Reshaping a minibinder against a MarR regulator

The surface covered by this binder is mostly helical: a stretch of aromatic and aliphatic side chains, bordered by charged residues and short loops. It belongs to a MarR family DNA-binding transcriptional regulator from Alphaproteobacteria, and a 72-residue minibinder lays two helices across it.

The target sequence: MSDREDSQVRLDAGEAEETLGYKLRLAQILAFRGFEQRLTDCGRAPRYLGLLSVIRAHPGQPQSRIAEAVALSRSSFVTILDQLSAEGLIERRPSDFDRRVNGIWLTPQGEALVARLMEEAQRYEAEMTRGMSDEEIACGLRVLQKLIDNLS

The starting binder: QEEEEEEKEEEIRFLQFQLFFLLVIMNQIQEEIEEAIENGADEEEIEELIEEREDYKKIFNYTSRVLAEKRQ

This is the structural model for those sequences.
């Protein structure tokens, strides 16, 4: 019994390492943890990147136009915009498209934040894939996409 | 013509990194939800976190569609 239990533990640990599920879990944990560590001095700023990038692509557009494009609820959108404005990342002024409503622009600080966060992402991707060929990366993406398709 | 192709490739790369960022943020929010449940937070606090996660999923879906259109 004891020898069997010791063998079971060692075999299970070794066998688990040869499964896609184990590798997926470990790789995801390490990839996300490593990236988060690069951003520790940024506070909550990384959470803003997605919406800031949408605003950057549509300068001066009315708030309702941007909310509609991303399908955000009005209350969630106003809350996020107020936070962005309080941190000096966006500004509101009458839209060039409809002066009855405010348009949204990134400030120079908002533009700089987007650029810095994207630069960190690019550097991290390069570190994570160091030593991999383009074909290895493409193959990994294809395998992962097939797994996603099978499980969706 | 060569400059237009380089600009398109840069835009695609930019969108890909945005998607990666959004995945990391959604994972962080998911961890906050699980921690809030474990710590016995009230239902309103948990529902607000879930709504935040869903908002970021909507931004992710929008960004993903923009990327798909750029590749065509």
């Amino acid at each position: 019994m004891s020898d069997r239990e010791d063998s079971q533990v060692r075999l299970d640990a070794g066998e688990a390492e040869e499964t896609l599920g184990y590798k997926l879990r470990l790789a995801q944990i390490l990839a996300f943890r490593g990236f988060e560590q690069r951003l520790t001095d940024c506070g909550r700023a990384p959470r803003y990147l997605g919406l800031l990038s949408v605003i950057r692509a549509h300068p001066g557009q009315p708030q309702s136009r941007i909310a509609e494009a991303v399908a955000l609820s009005r209350s969630s959108f106003v809350t996020i915009l107020d936070q962005l404005s309080a941190e000096g990342l966006i500004e509101r002024r009458p839209s060039d498209f409809d002066r009855r409503v405010n348009g949204i622009w990134l400030t120079p600080q908002g533009e700089a934040l987007v650029a810095r966060l994207m630069e960190e992402a690019q550097r991290y991707e390069a570190e994570m894939t160091r030593g991999m060929s383009d074909e290895e990366i493409a193959c990994g993406l294809r395998v992962l996409q097939k797994l996603i398709d099978n499980l969706s | 013509q060569e400059e237009e192709e380089e600009e398109k490739e840069e835009e695609i790369r930019f969108l890909q990194f945005q998607l990666f960022f959004l995945l990391v943020i959604m994972n962080q929010i998911q961890e906050e939800i699980e921690e809030a449940i474990e710590n016995g937070a009230d239902e309103e606090e948990i529902e607000e976190l879930i709504e935040e996660r869903e908002d970021y999923k909507k931004i992710f879906n929008y960004t993903s569609r923009v990327l798909a259109e750029k590749r065509q």

Every structure and binding effect here is computed, and none has been measured. Each candidate is made from the parent sequence, the best design so far, and compared with it. Replaced residues are always the binder's, and the residues they touch are the target's.

The first candidate is F17→R + E51→P + Y62→R. On the first helix, F17 lies against target M118, A121, Q122 and E125. On the second, E51 hydrogen-bonds to S76, while Y62 rests on V54, A69 and V70 and bonds to H58. Computed binding goes down sharply, and the parent stays. The complex cannot be modelled reliably, but a proline inside a helix and charges in place of packed rings are both plausible causes.

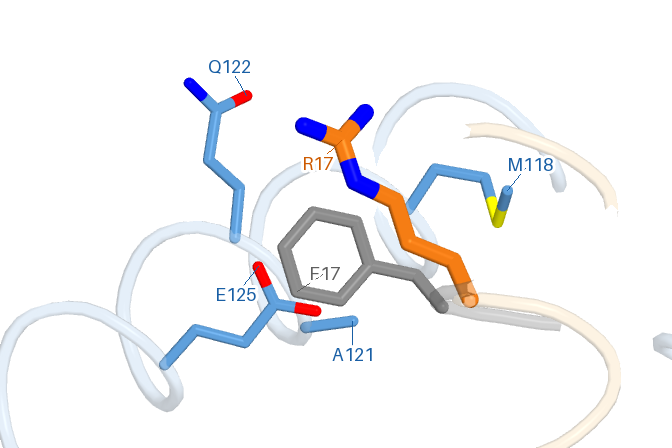
F17→R near target M118, A121, Q122 and E125, with the old side chain gray, the new one orange and target residues blue. The close-ups each come from a single predicted structure, whose polar contacts are dashed; the text counts only contacts that most of the models share.

In Q28→M + D55→N, Q28 starts out hydrogen-bonded to target E36, and D55 touches L72 and bonds to S76. The pair is predicted to be beneficial and becomes the parent sequence. M28 lies on E36 and L39, N55 keeps only L72, and binder N27 picks up a bond to E36. Added nonpolar contact may outweigh the lost bonds, though neither replacement is tested alone.

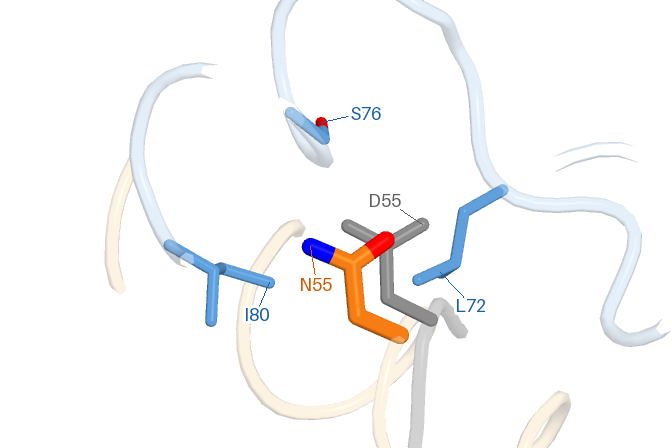
D55→N with target L72, S76 and I80.

Next comes Q18→R + F21→M + Y56→F. Q18 bonds to target S53 and touches M118, F21 sits among F35, L39, P46, L49 and L117, and Y56 lies along R47 and bonds to its backbone. This candidate comes out far behind in the prediction and is dropped. R18 meets only S53, M21 keeps just F35 and L49, and F56, lacking the hydroxyl, hardly reaches R47. The interface probably loosens in several places together.

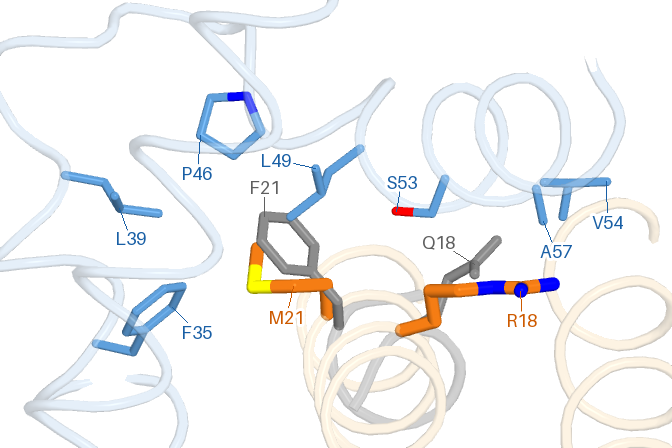
F21→M and Q18→R with target F35, L39, P46, L49 and S53.

F17→N + I25→V changes the ring beside target M118 and E125 and an isoleucine touching L39, P46 and R47. It is predicted to bind better, so both carry forward. N17 hydrogen-bonds to E125, V25 retains P46 and R47, and binder F20 gains contact with M128. Smaller side chains may let the helix settle more comfortably.

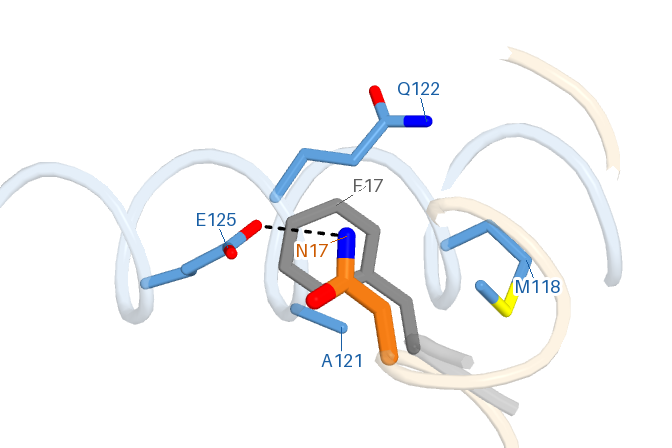
F17→N with target M118, A121, Q122 and E125.

N17→W + M28→Q + I59→E alters the bond to target E125, the methionine on E36, and an isoleucine resting on G50 and L51. The set is predicted to be strongly deleterious and is discarded. No dependable binding arrangement emerges. Tryptophan may crowd its site, or glutamate may put a charge against nonpolar surface.

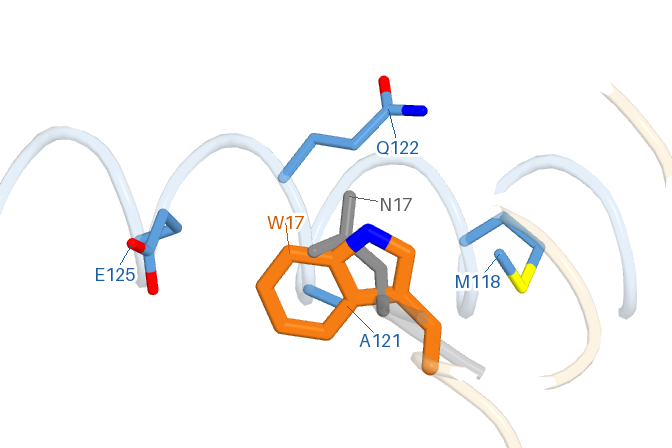
N17→W near target M118, A121, Q122 and E125.

With L23→T + E32→N, the old leucine touches target F32 and the old glutamate forms a salt bridge with R47. Computed binding falls steeply, leaving the parent in place. T23 still meets F32, but N32 only grazes R47, and binder N17 loses its bond to E125. The missing charge pair is a likely cause, though threonine also offers less nonpolar surface and favors helices less.

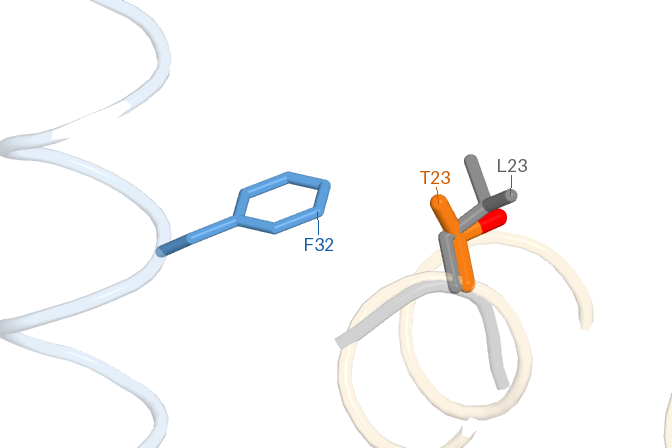
L23→T with target F32.

The next candidate is Q18→V + F21→I + N27→D. Q18 bonds to target S53, F21 occupies the hydrophobic patch around F35 and L49, and N27 touches F32 and bonds to E36. It comes out ahead in the prediction and takes over as parent. V18 contacts L49, S53 and M118, I21 contacts F35, L49, L117 and A121, and binder F14 gains S53, R56 and V114. Compact nonpolar residues may seat the helix well enough to offset lost hydrogen bonds and D27's like charge near E36.

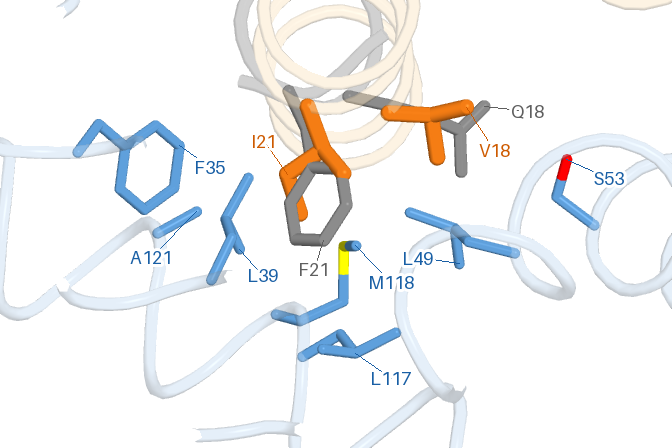
F21→I and Q18→V with target F35, L49, S53, L117, M118 and A121.

V18→Q + Y62→F replaces the valine on target L49, S53 and M118 and the tyrosine bonded to H58. Predicted binding scores below the parent's, and neither is kept. Q18 misses M118, while F62 preserves the ring's packing without the hydrogen bond. Either loss could be responsible.

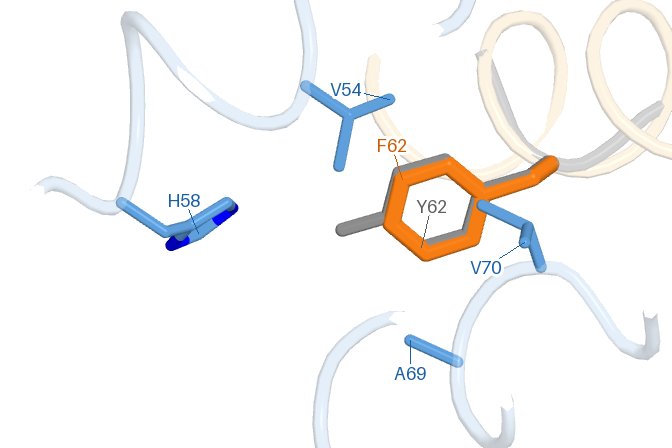
Y62→F with target V54, H58, A69 and V70.

L15→Y changes a first-helix residue with no consistent target contact. It is predicted to be neutral, so leucine stays. The tyrosine merely brushes A57, apparently too peripheral to matter.

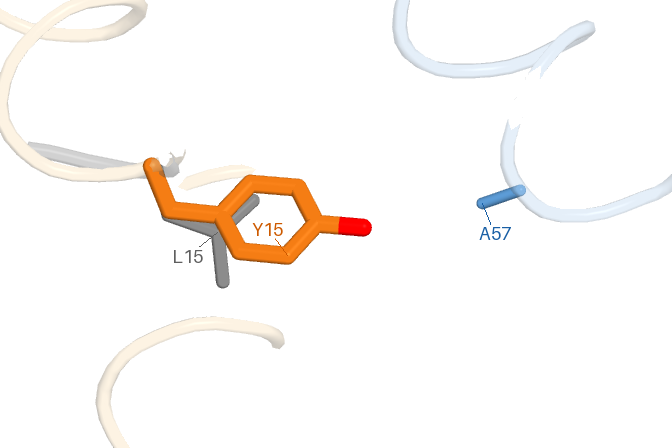
L15→Y with target A57.

In I21→F + Y62→F, the isoleucine sits against target F35, L49, L117 and A121, and the tyrosine bonds to H58. The candidate is predicted to bind worse and is set aside. F21 adds L39, P46 and M118, while F62 again lacks the bond. The shared Y62→F makes that bond a suspect, but the larger residue at 21 could also contribute. More contact alone does not ensure a better prediction.

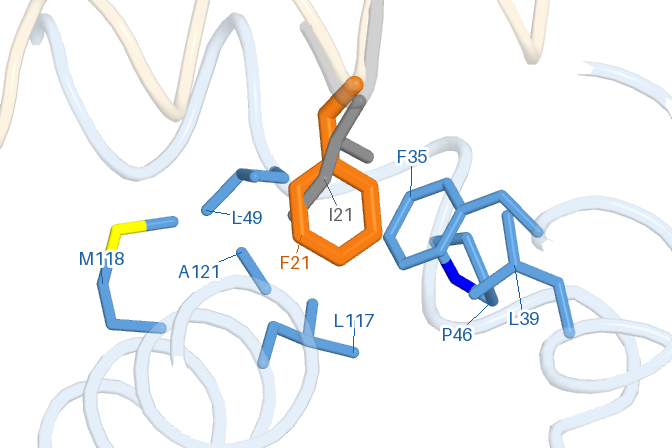
I21→F with target F35, L39, P46, L49, L117, M118 and A121.

F14→Y modifies the ring lying on target S53, R56, V114 and M118. Computed binding is about level, and the parent is retained. Y14 holds all of these except S53, suggesting that either ring serves.

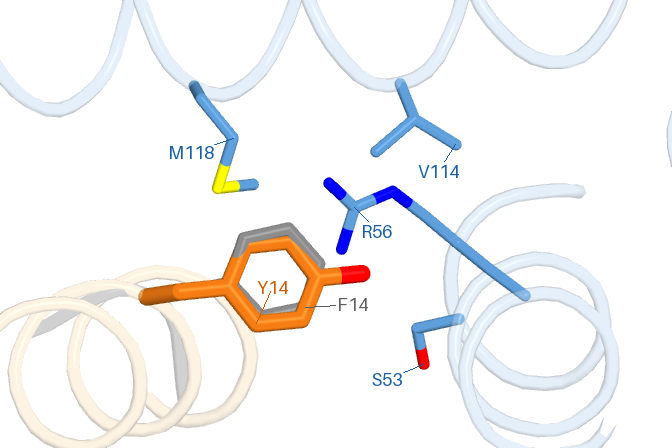
F14→Y with target S53, R56, V114 and M118.

F14→M + D27→L replaces that same ring and the aspartate touching target F32 near E36. Computed binding goes down, so the parent stands. M14 keeps only R56 and M118, while L27 stays on F32 and removes the like charge. Any relief from repulsion seems too small to pay for the lost ring.

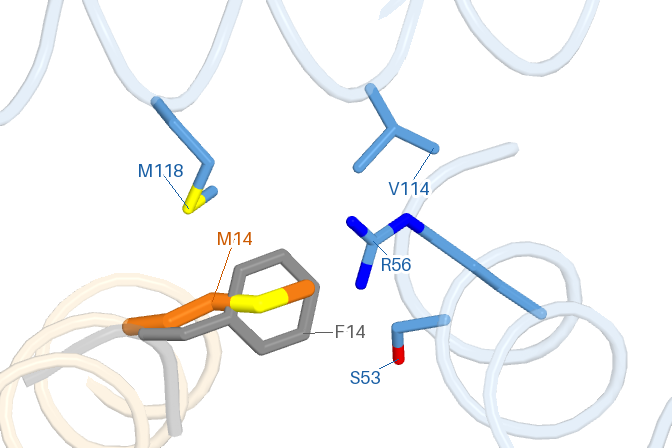
F14→M with target S53, R56, V114 and M118.

Then comes N17→Q + K58→E + Y62→K. N17 now rests on target M118 and A121, K58 touches L72 and bonds to the A71 backbone, and Y62 covers V54, A69 and V70. The combination is predicted to bind much worse and is rejected. Q17 keeps the same partners, but E58 scarcely reaches V70 and A71, and K62 packs only against A69. The damage probably lies in the second helix's hold on this loop region.

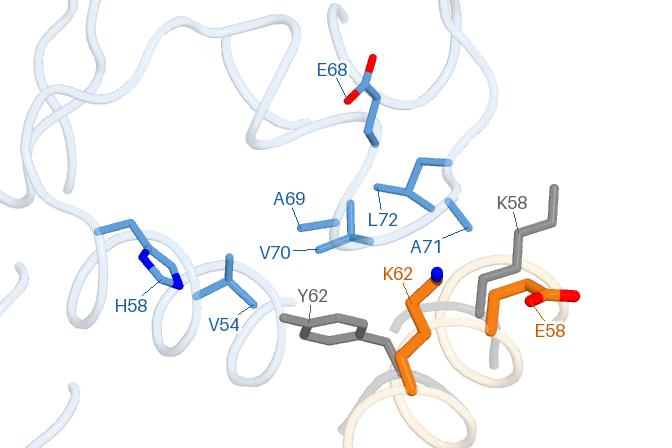
Y62→K and K58→E with target V54, H58, A69, V70, A71 and L72.

F14→G + V24→I changes the ring on target V114 and M118 and a valine nestled among F32, F35, E36 and L39. It comes out behind in the prediction and goes no further. I24 keeps the valine's partners, whereas G14 makes only faint contact with M118. Glycine, which removes the packing and tends to destabilize helices, is the likelier cause.

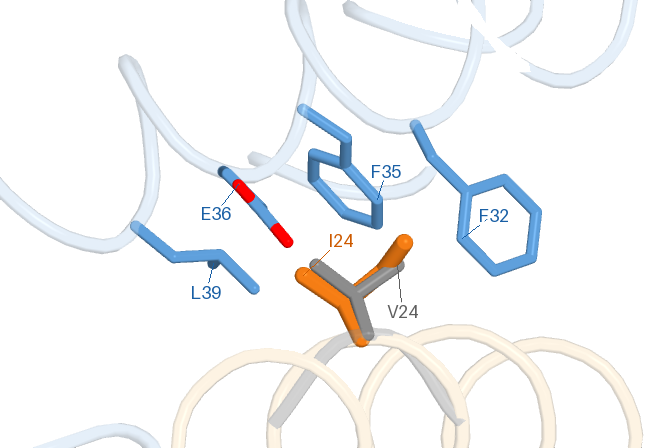
V24→I with target F32, F35, E36 and L39.

I29→V shortens a first-helix residue lying against target R47. The replacement is predicted to be beneficial and joins the parent sequence. V29 hardly touches R47, and binder Y56 loses its bond to that residue's backbone. The contacts do not explain the gain.

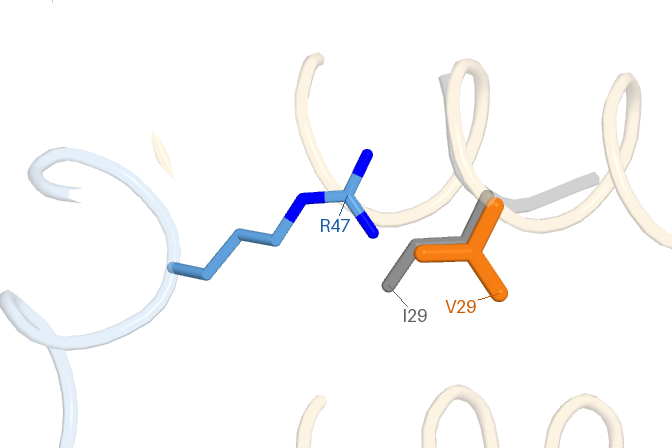
I29→V with target R47.

Y62→H swaps the ring that covers target V54, A69 and V70 and bonds to H58. The prediction shows little change, so tyrosine remains. H62 keeps the packing and bonds to the A69 backbone instead. A ring with a polar group may be what suits this site, with some freedom in its partner.

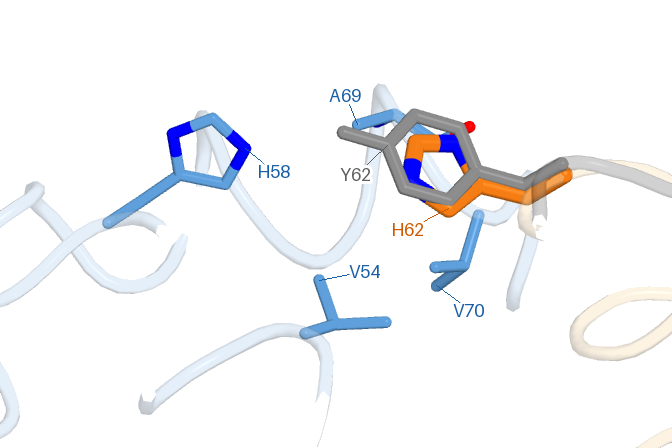
Y62→H with target V54, H58, A69 and V70.

In I21→M + E52→H, the isoleucine touches target F35, L39, L49 and L117, and the glutamate forms salt bridges with R44 and R47. Predicted binding scores below the parent's, and the pair is dropped. M21 keeps those neighbors and adds P46, but H52 has no lasting contact. The lost salt bridges are the more obvious explanation.

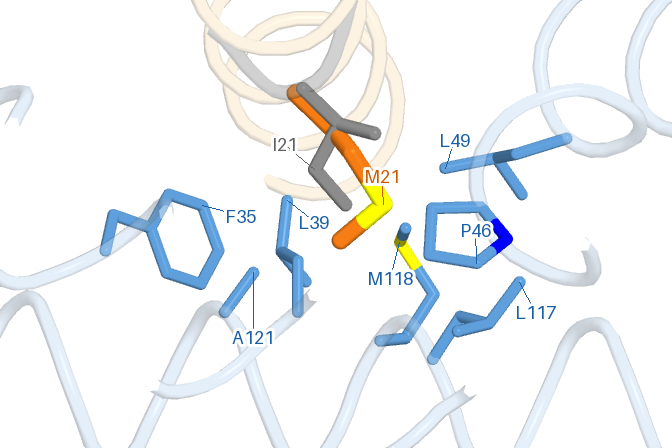
I21→M with target F35, L39, P46, L49 and L117.

E51→R reverses the charge of a residue hydrogen-bonded to target S76. It is predicted to be neutral, and the parent is unchanged. R51 finds no stable partner, suggesting that the bond contributes little.

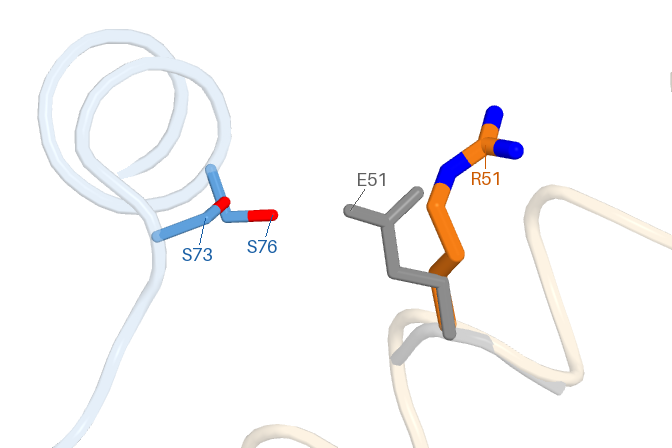
E51→R with target S73 and S76.

The best design overall carries F17→N + Q18→V + F21→I + I25→V + N27→D + Q28→M + I29→V + D55→N. It is predicted to bind far better than the start, with a confidently modelled interface.

Its sequence: QEEEEEEKEEEIRFLQNVLFILLVVMDMVQEEIEEAIENGADEEEIEELIEERENYKKIFNYTSRVLAEKRQ

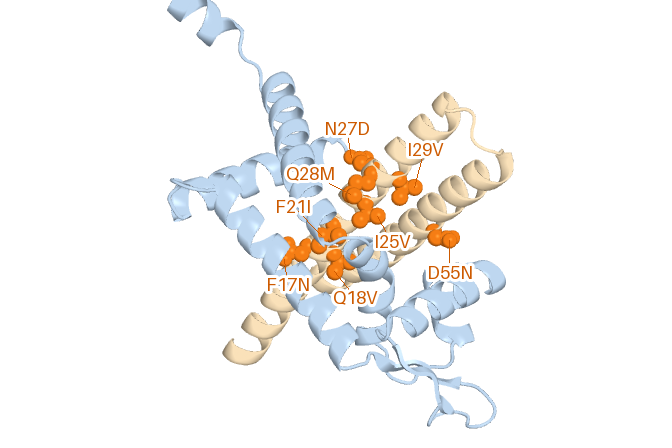
The final complex, with the target pale blue, the binder pale orange and side chains that differ from the start as orange spheres.

For this target, the predictions favor a first helix with an aromatic ring at binder position 14 and compact nonpolar residues at 18 and 21, facing the patch around target F35, L49, V114 and M118. Binder F20 and V24 cover target F32 and F35 throughout. The favored design also has asparagine at 17, methionine at 28 and valines at 25 and 29, although only valine 29 is shown to help on its own.

The predictions also favor glutamates at binder positions 32 and 52 opposite target R47 and R44, lysine at 58 beside the A71 loop, nonpolar packing at 59, and tyrosine or histidine at 62. Positions 15 and 51 appear more forgiving. The changes to avoid, inferred from candidates with several replacements, are removing those salt bridges, losing the ring at 14, placing charges at 18, 59 or 62, and putting proline or glycine inside the helices.